# Mutating a nanobody against a Paenibacillus DUF5071 domain-containing protein

Target, the DUF5071 domain-containing protein: MNLRGYLPKDKMDLEGVAHLKTLSSNELIPLIPDLIEWLQDINWPVASELSKLLMPMEDELIPHIKEIVNSNDSQWKYCILSNLVRNFTTRNKVRLKDELMRLSNNPNNEDIKEEIDNLAKEILNSMD

Starting nanobody (both chains are numbered sequentially): QVQLQESGGGLVQAGSSLRLACAATGSTSSIGSMGWYRQAPGKQRGMVAIIGRIGAKTYADSVKGRFTISRDNAKNTVYLQMNSLKPEDTATYYCHAIQIDLGGSSGSLSTYWGQGTQVTVSS

Here is the predicted structure of the unmutated complex.
Amino acid sequence: MNLRGYLPKDKMDLEGVAHLKTLSSNELIPLIPDLIEWLQDINWPVASELSKLLMPMEDELIPHIKEIVNSNDSQWKYCILSNLVRNFTTRNKVRLKDELMRLSNNPNNEDIKEEIDNLAKEILNSMD
Amino acid sequence: QVQLQESGGGLVQAGSSLRLACAATGSTSSIGSMGWYRQAPGKQRGMVAIIGRIGAKTYADSVKGRFTISRDNAKNTVYLQMNSLKPEDTATYYCHAIQIDLGGSSGSLSTYWGQGTQVTVSS
């Protein structure tokens, strides 16, 4: 079965996201690299629903999140941190601690404009 | 339109290595993930490895530790280094790519497949 036909067709494709909810976690794993592309802007209609769909897959998301937070795309970082990482278990937040510390202590100018440093500090403080 | 051209397949002994390459040509702006699927006779096509636009990698359990995916974004080319090959790796290997054009108000997604390259691993 070609599971890549389940990918959302555009930013507005909420029906496509609803179809993804019929897939198992194992079926979603190969789709994650492209699903996270739809999280580049928190204001896109599909971003909220995809974040909810992906929340149970914290372990599988970690490698992808590490790449995103190391990128230069501050809006993508914001959506990932606010919609996903902030809601992770403490165990999985700890797996991102080095990245969160770097964002908190060494933000670039665009990260500061998008308040990525403040969001990273919030997440770090929640790890008690 | 994007065209995908695979290369690097062949017949090898178990324990050997091969390196597959897949070059994307045509209208290659906004290429998202690229990757490899494989299909053995009588089986469904299955994911082997996928690499996202920014470098995050996903592997099938059966190839973890033996296969390494990489990409060169300047060349729009994805590679699969296959080490410690086993007879069960015998399959046609298909390149796959997603193109996500985020420049418009709604965005769009297209998918592409290569024609496949045969990998045969004898015992």

All structures and binding effects here are computed rather than measured, and may be mistaken.

## p.Thr58Leu + p.Gly107Leu

Thr58 in the nanobody's CDR2 grazes target Ile29, Pro33 and His64, while Gly107 in CDR3 brushes target Lys9, Asp10 and Lys11. The mutations render the nanobody far less potent in predicted binding. No reliable pose emerges; either leucine may crowd its surroundings.

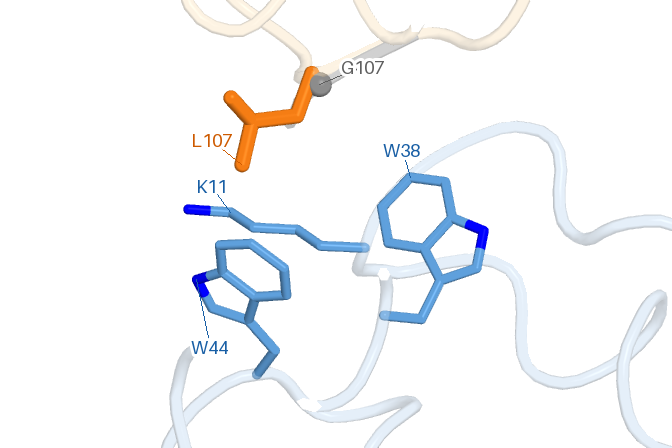
p.Gly107Leu beside target Lys11, Trp38 and Trp44, with the old side chain gray, the new orange and target residues blue. Each close-up shows one of several predicted models, with close polar atoms joined by dashes; only those that persist from model to model count as bonds in the text.

## p.Gly55Asp + p.Ile100Pro

Gly55 in CDR2 skims target Glu67, and Ile100 in CDR3 rests against target Glu37 and Trp38. Given these mutations, the model expects greatly diminished binding. The complex is uncertain. Aspartate could repel target Glu67, or proline could distort CDR3.

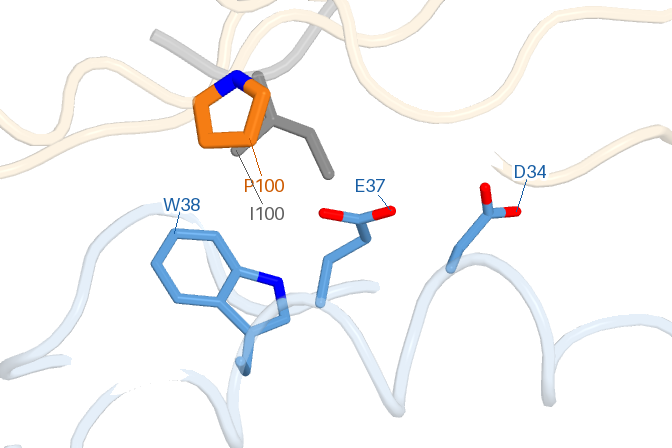
p.Ile100Pro with target Asp34, Glu37 and Trp38.

## p.Ile54Glu + p.Leu109Phe

Ile54 in CDR2 lies against target Glu67, Ile68 and Trp76. Leu109 in CDR3 contacts target Leu7 and Trp38 and shares a backbone hydrogen bond with target Lys9. The predicted consequence for complex formation is a large loss. No dependable pose is found; glutamate may suit its partly oily, partly acidic site poorly, or phenylalanine may be too bulky.

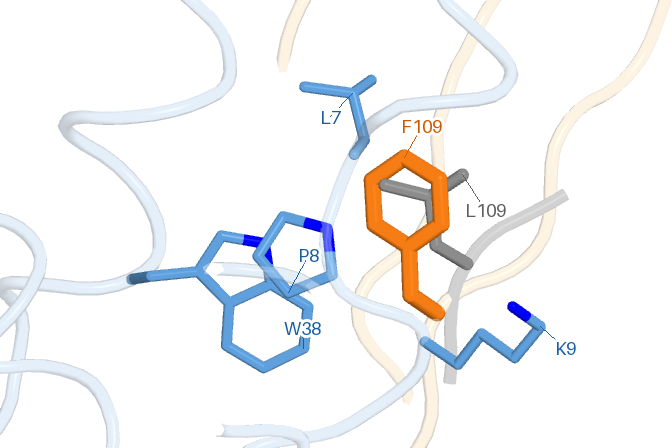
p.Leu109Phe with target Leu7, Pro8, Lys9 and Trp38.

## p.Ile50Thr + p.Arg53His

In CDR2, Ile50 covers target Pro30 and Pro33, while Arg53 forms a salt bridge with target Glu37 and leans on target Trp76. Judged against the parent sequence, the mutant has much weaker predicted binding. Its placement is unresolved. Threonine offers less nonpolar surface, and histidine probably cannot sustain the salt bridge.

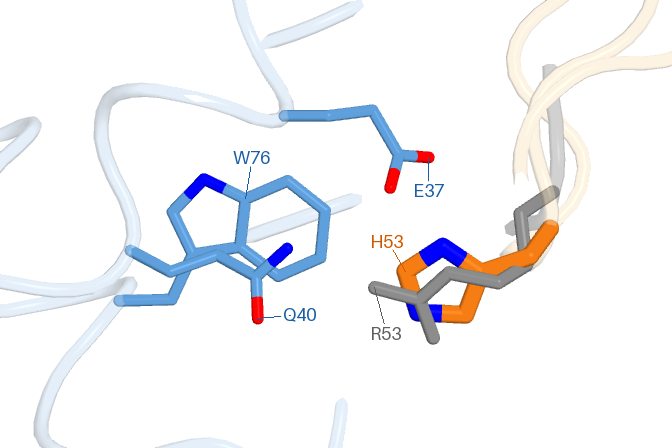
p.Arg53His with target Glu37, Gln40 and Trp76.

## p.Ser33Met + p.Ile54Thr

Ser33 in CDR1 hydrogen-bonds to target Arg4 and Asp34, and Ile54 meets target Glu67, Ile68 and Trp76. What these mutations do is sharply reduce predicted binding. No convincing pose remains. Losing serine's hydroxyl or isoleucine's nonpolar bulk could each be responsible.

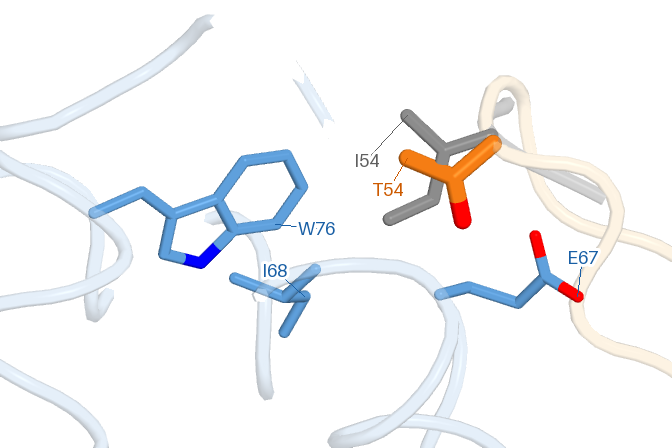
p.Ile54Thr, overlaid on the parent's pose, with target Glu67, Ile68 and Trp76.

## p.Ile54Leu + p.Gly104Ala

Ile54 sits on target Glu67, Ile68 and Trp76, while the backbone of Gly104 in CDR3 hydrogen-bonds to target Lys11. The mutations render the nanobody more potent in predicted binding, and this mutant becomes the parent sequence.

Leu54 keeps the same partners. Ala104 makes no persistent contact, but neighboring Ser105 gains a backbone hydrogen bond to target Lys11; nanobody Ala56 loses touch with target Glu67. Leucine may fit better, or alanine may steady the loop.

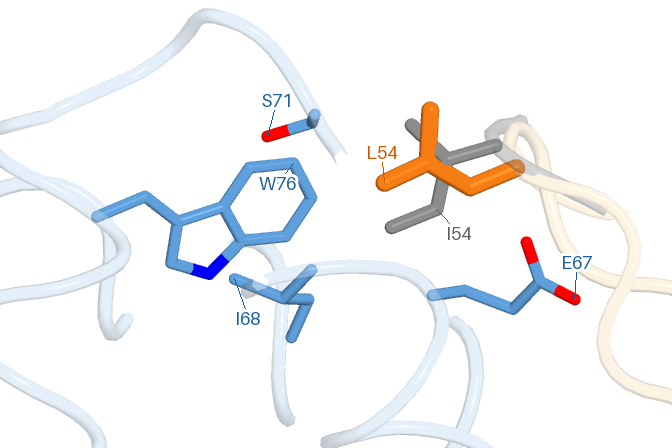
p.Ile54Leu with target Glu67, Ile68, Ser71 and Trp76.

## p.Ser106Leu + p.Leu109Ala

In CDR3, Ser106 touches target Asp10 and pairs backbones with target Lys11. Leu109 contacts target Leu7, Lys9 and Trp38, pairing backbones with Lys9. Given these mutations, the model expects improved binding, so both enter the parent sequence.

Leu106 preserves serine's contacts, whereas Ala109 only grazes target Pro8, Lys9 and Trp38. Nanobody Ile100 now reaches target Asp34, and Leu102 gains a backbone hydrogen bond to target Lys11. The loop may settle more favorably, though neither mutation can be credited alone.

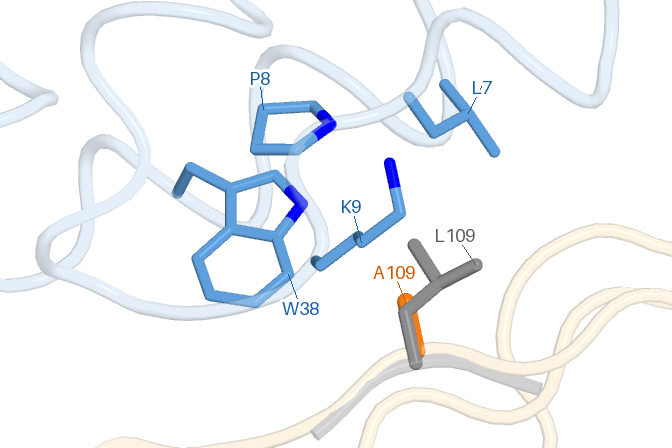
p.Leu109Ala with target Leu7, Pro8, Lys9 and Trp38.

## p.Ser105Asp + p.Thr111Ala

In CDR3, the Ser105 backbone hydrogen-bonds to target Lys11, and Thr111 rests on target Arg4. The predicted consequence is essentially no difference, and the parent sequence stays. Both contacts survive, and framework Tyr37 picks up target Leu3. Apparently neither original hydroxyl is essential.

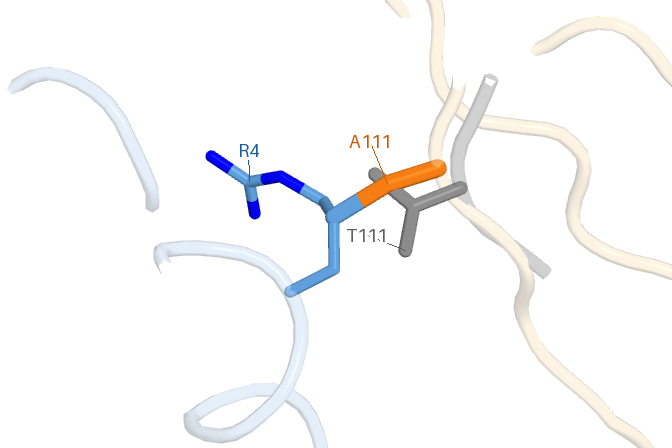
p.Thr111Ala with target Arg4.

## p.Leu54Asn + p.Ile98Met

Leu54 contacts target Glu67, Ile68 and Trp76, while Ile98 in CDR3 contacts target Arg4, Leu7 and Asp34. Judged against the parent sequence, the pair confers greatly diminished predicted binding.

Asn54 retains only target Glu67, Met98 loses target Arg4, and nanobody Arg53 leaves target Trp76. Every polar replacement at 54 accompanies a predicted loss, suggesting a need for hydrophobic packing, although none is tested alone.

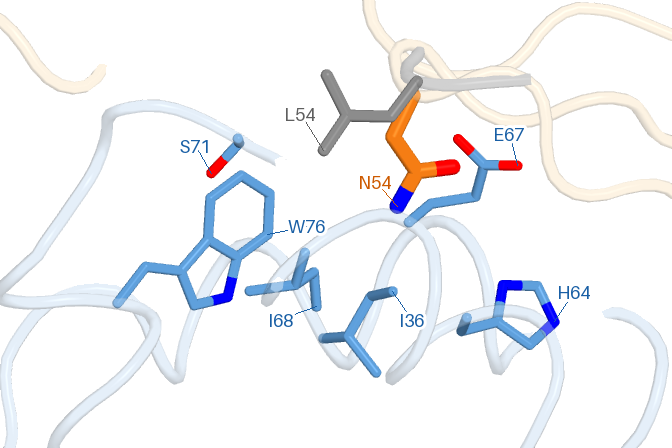
p.Leu54Asn with target Ile36, His64, Glu67, Ile68, Ser71 and Trp76.

## p.Ile98Arg

Nanobody Ile98 nestles among target Arg4, Leu7 and Asp34. What this mutation does is reduce predicted binding. Arg98 keeps Leu7 and Asp34 but forms no salt bridge and, like methionine, loses Arg4. A compact, branched side chain probably fits better, and the neighboring positive charge may repel arginine.

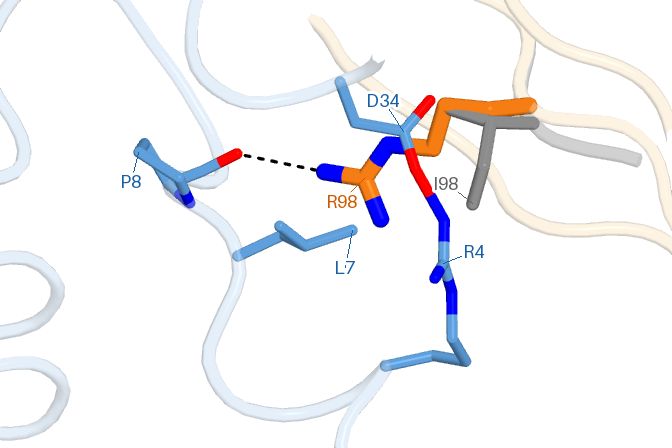
p.Ile98Arg with target Arg4, Leu7, Pro8 and Asp34.

## p.Ser33Thr

In the current parent sequence, Ser33 hydrogen-bonds to target Asp34 through both side chain and backbone. The mutation renders the nanobody far less potent in predicted binding. Thr33 presses against Asp34 and keeps the side-chain bond, but the backbone bond disappears. Even an extra methyl group seems to upset this close fit.

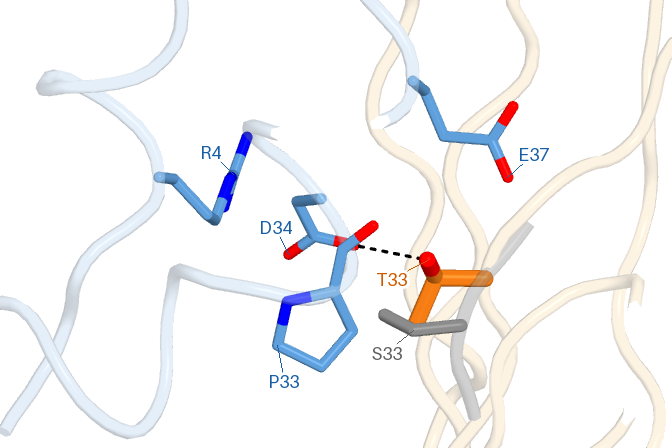
p.Ser33Thr with target Arg4, Pro33, Asp34 and Glu37.

## p.Ser33Thr + p.Ser108Leu

Ser33 bonds to target Asp34, while Ser108 in CDR3 lightly touches target Lys9 and Trp38. Given both mutations, the model expects much poorer binding. No trustworthy pose results. Thr33 alone could account for the loss, and Leu108 does not rescue it.

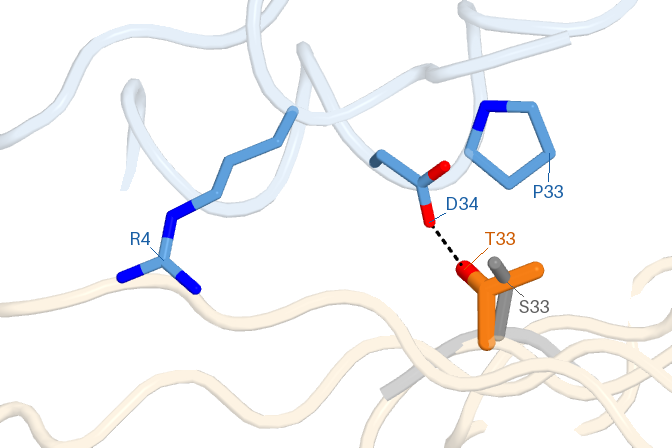
p.Ser33Thr with target Arg4, Pro33 and Asp34.

## p.Ser33Tyr + p.Gly52Leu

Ser33 holds target Asp34, and Gly52 in CDR2 skims target Pro33. The predicted consequence for complex formation is a heavy loss. The binding mode is undetermined; both mutations add bulk where the nanobody probably has little clearance over the target helix.

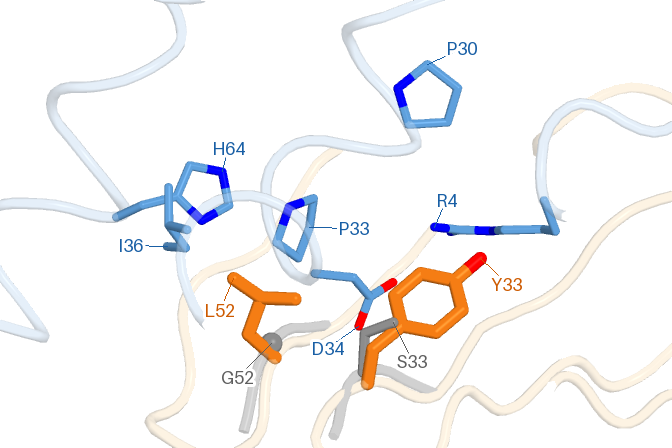
p.Ser33Tyr + p.Gly52Leu, overlaid on the parent's pose, with target Arg4, Pro30, Pro33, Asp34, Ile36 and His64.

## p.Gly32Ile + p.Ile98Glu

Gly32 in CDR1 brushes target Asp34, while Ile98 contacts target Arg4, Leu7 and Asp34. Judged against the parent sequence, predicted binding is far weaker. The model cannot place the mutant reliably. Glu98 may be repelled by target Asp34, or Ile32 may crowd it.

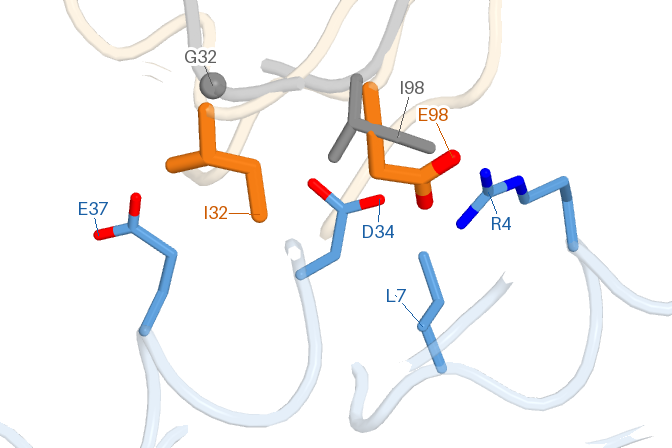
p.Gly32Ile + p.Ile98Glu, overlaid on the parent's pose, with target Arg4, Leu7, Asp34 and Glu37.

## p.Gly107Ile

Nanobody Gly107 makes only glancing contact with target Lys9, Asp10 and Lys11. What this mutation does is greatly reduce predicted binding.

Ile107 pairs backbones with target Lys11 and packs against it and Trp44, but the pose shifts. Nanobody Ile100 loses target Asp34, and Leu102 loses target Trp38 and its bond to Lys11. As the earlier leucine also suggests, bulk here seems to displace more useful contacts.

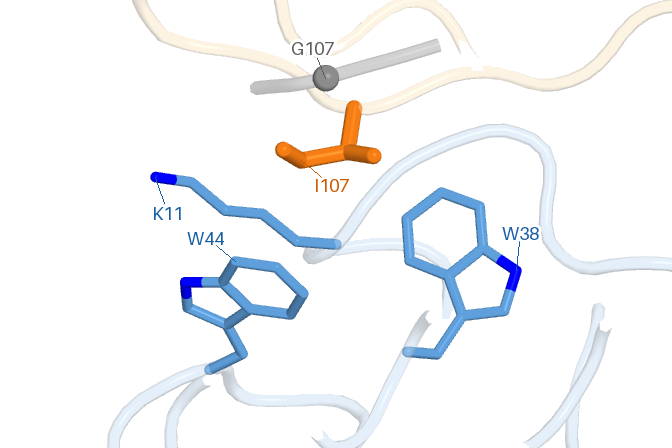
p.Gly107Ile with target Lys11, Trp38 and Trp44.

## p.Thr111Glu

Nanobody Thr111 lies against target Arg4. The mutation renders the nanobody more potent in predicted binding and joins the parent sequence.

Glu111 contacts target Asn2, Leu3 and Arg4 and hydrogen-bonds to the backbone of the latter two. Framework Tyr37 gains target Met1 and Leu3, while nanobody His96 trades target Arg4 for Leu3. The carboxylate probably caps exposed amides at the start of a helix, which alanine cannot do and threonine may be too short to manage.

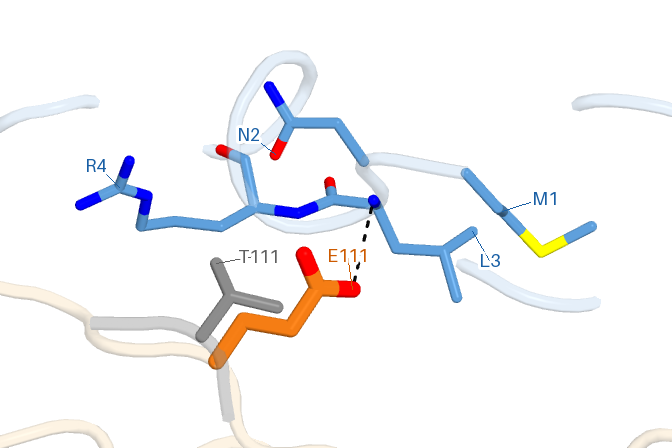
p.Thr111Glu with target Met1, Asn2, Leu3 and Arg4.

## p.Ser33Leu + p.Gly55His

Ser33 bonds to target Asp34, and Gly55 grazes target Glu67. Given these mutations, the model expects severely diminished binding. No credible pose appears. Leucine cannot supply serine's hydroxyl, and histidine may strain a loop that favors glycine.

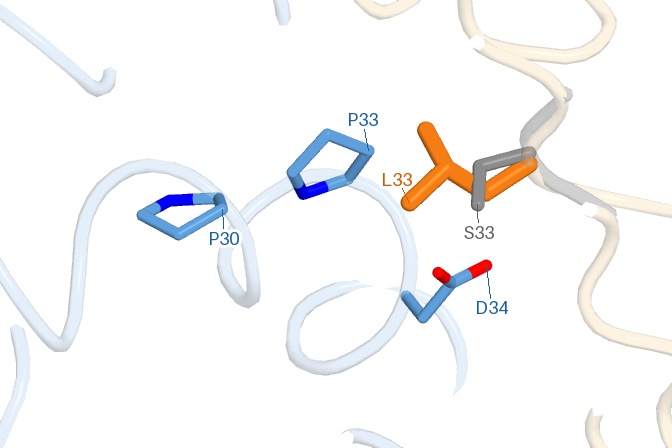
p.Ser33Leu, overlaid on the parent's pose, with target Pro30, Pro33 and Asp34.

## The resulting design

The best design carries p.Ile54Leu + p.Gly104Ala + p.Ser106Leu + p.Leu109Ala + p.Thr111Glu. Its interface is confidently modelled, and its predicted binding is far better than at the start.

Final sequence: QVQLQESGGGLVQAGSSLRLACAATGSTSSIGSMGWYRQAPGKQRGMVAIIGRLGAKTYADSVKGRFTISRDNAKNTVYLQMNSLKPEDTATYYCHAIQIDLGASLGSASEYWGQGTQVTVSS

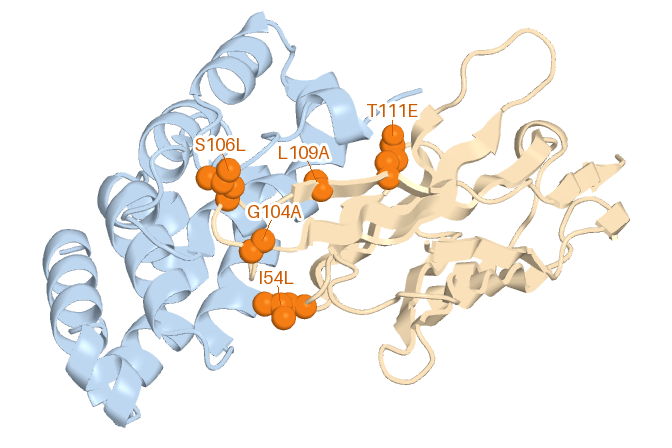
The final complex, with the target pale blue, the nanobody pale orange and the mutated side chains as orange spheres.

## What the target wants from a binder

The predictions favor serine at nanobody position 33, bonding to target Asp34, isoleucine at 98 beside target Leu7, and glutamate at 111, reaching the backbone of target Leu3 and Arg4.

Evidence from paired mutations supports leucine at 54 against target Ile68 and Trp76, and keeping Ile50 over the target's prolines and Arg53 opposite target Glu37. In CDR3, nonpolar Ile100 and Leu102 cover target Trp38, while the backbone at 102 and 104 to 106 holds target Lys11. Alanine at 104 and 109 and leucine at 106 are compatible with this arrangement.

The predictions most clearly disfavor enlarging nanobody Ser33 or Gly107, or putting a charge at 98. Less certainly, they disfavor polar residues at 54, proline at 100 and replacing the glycines at 32, 52 and 55.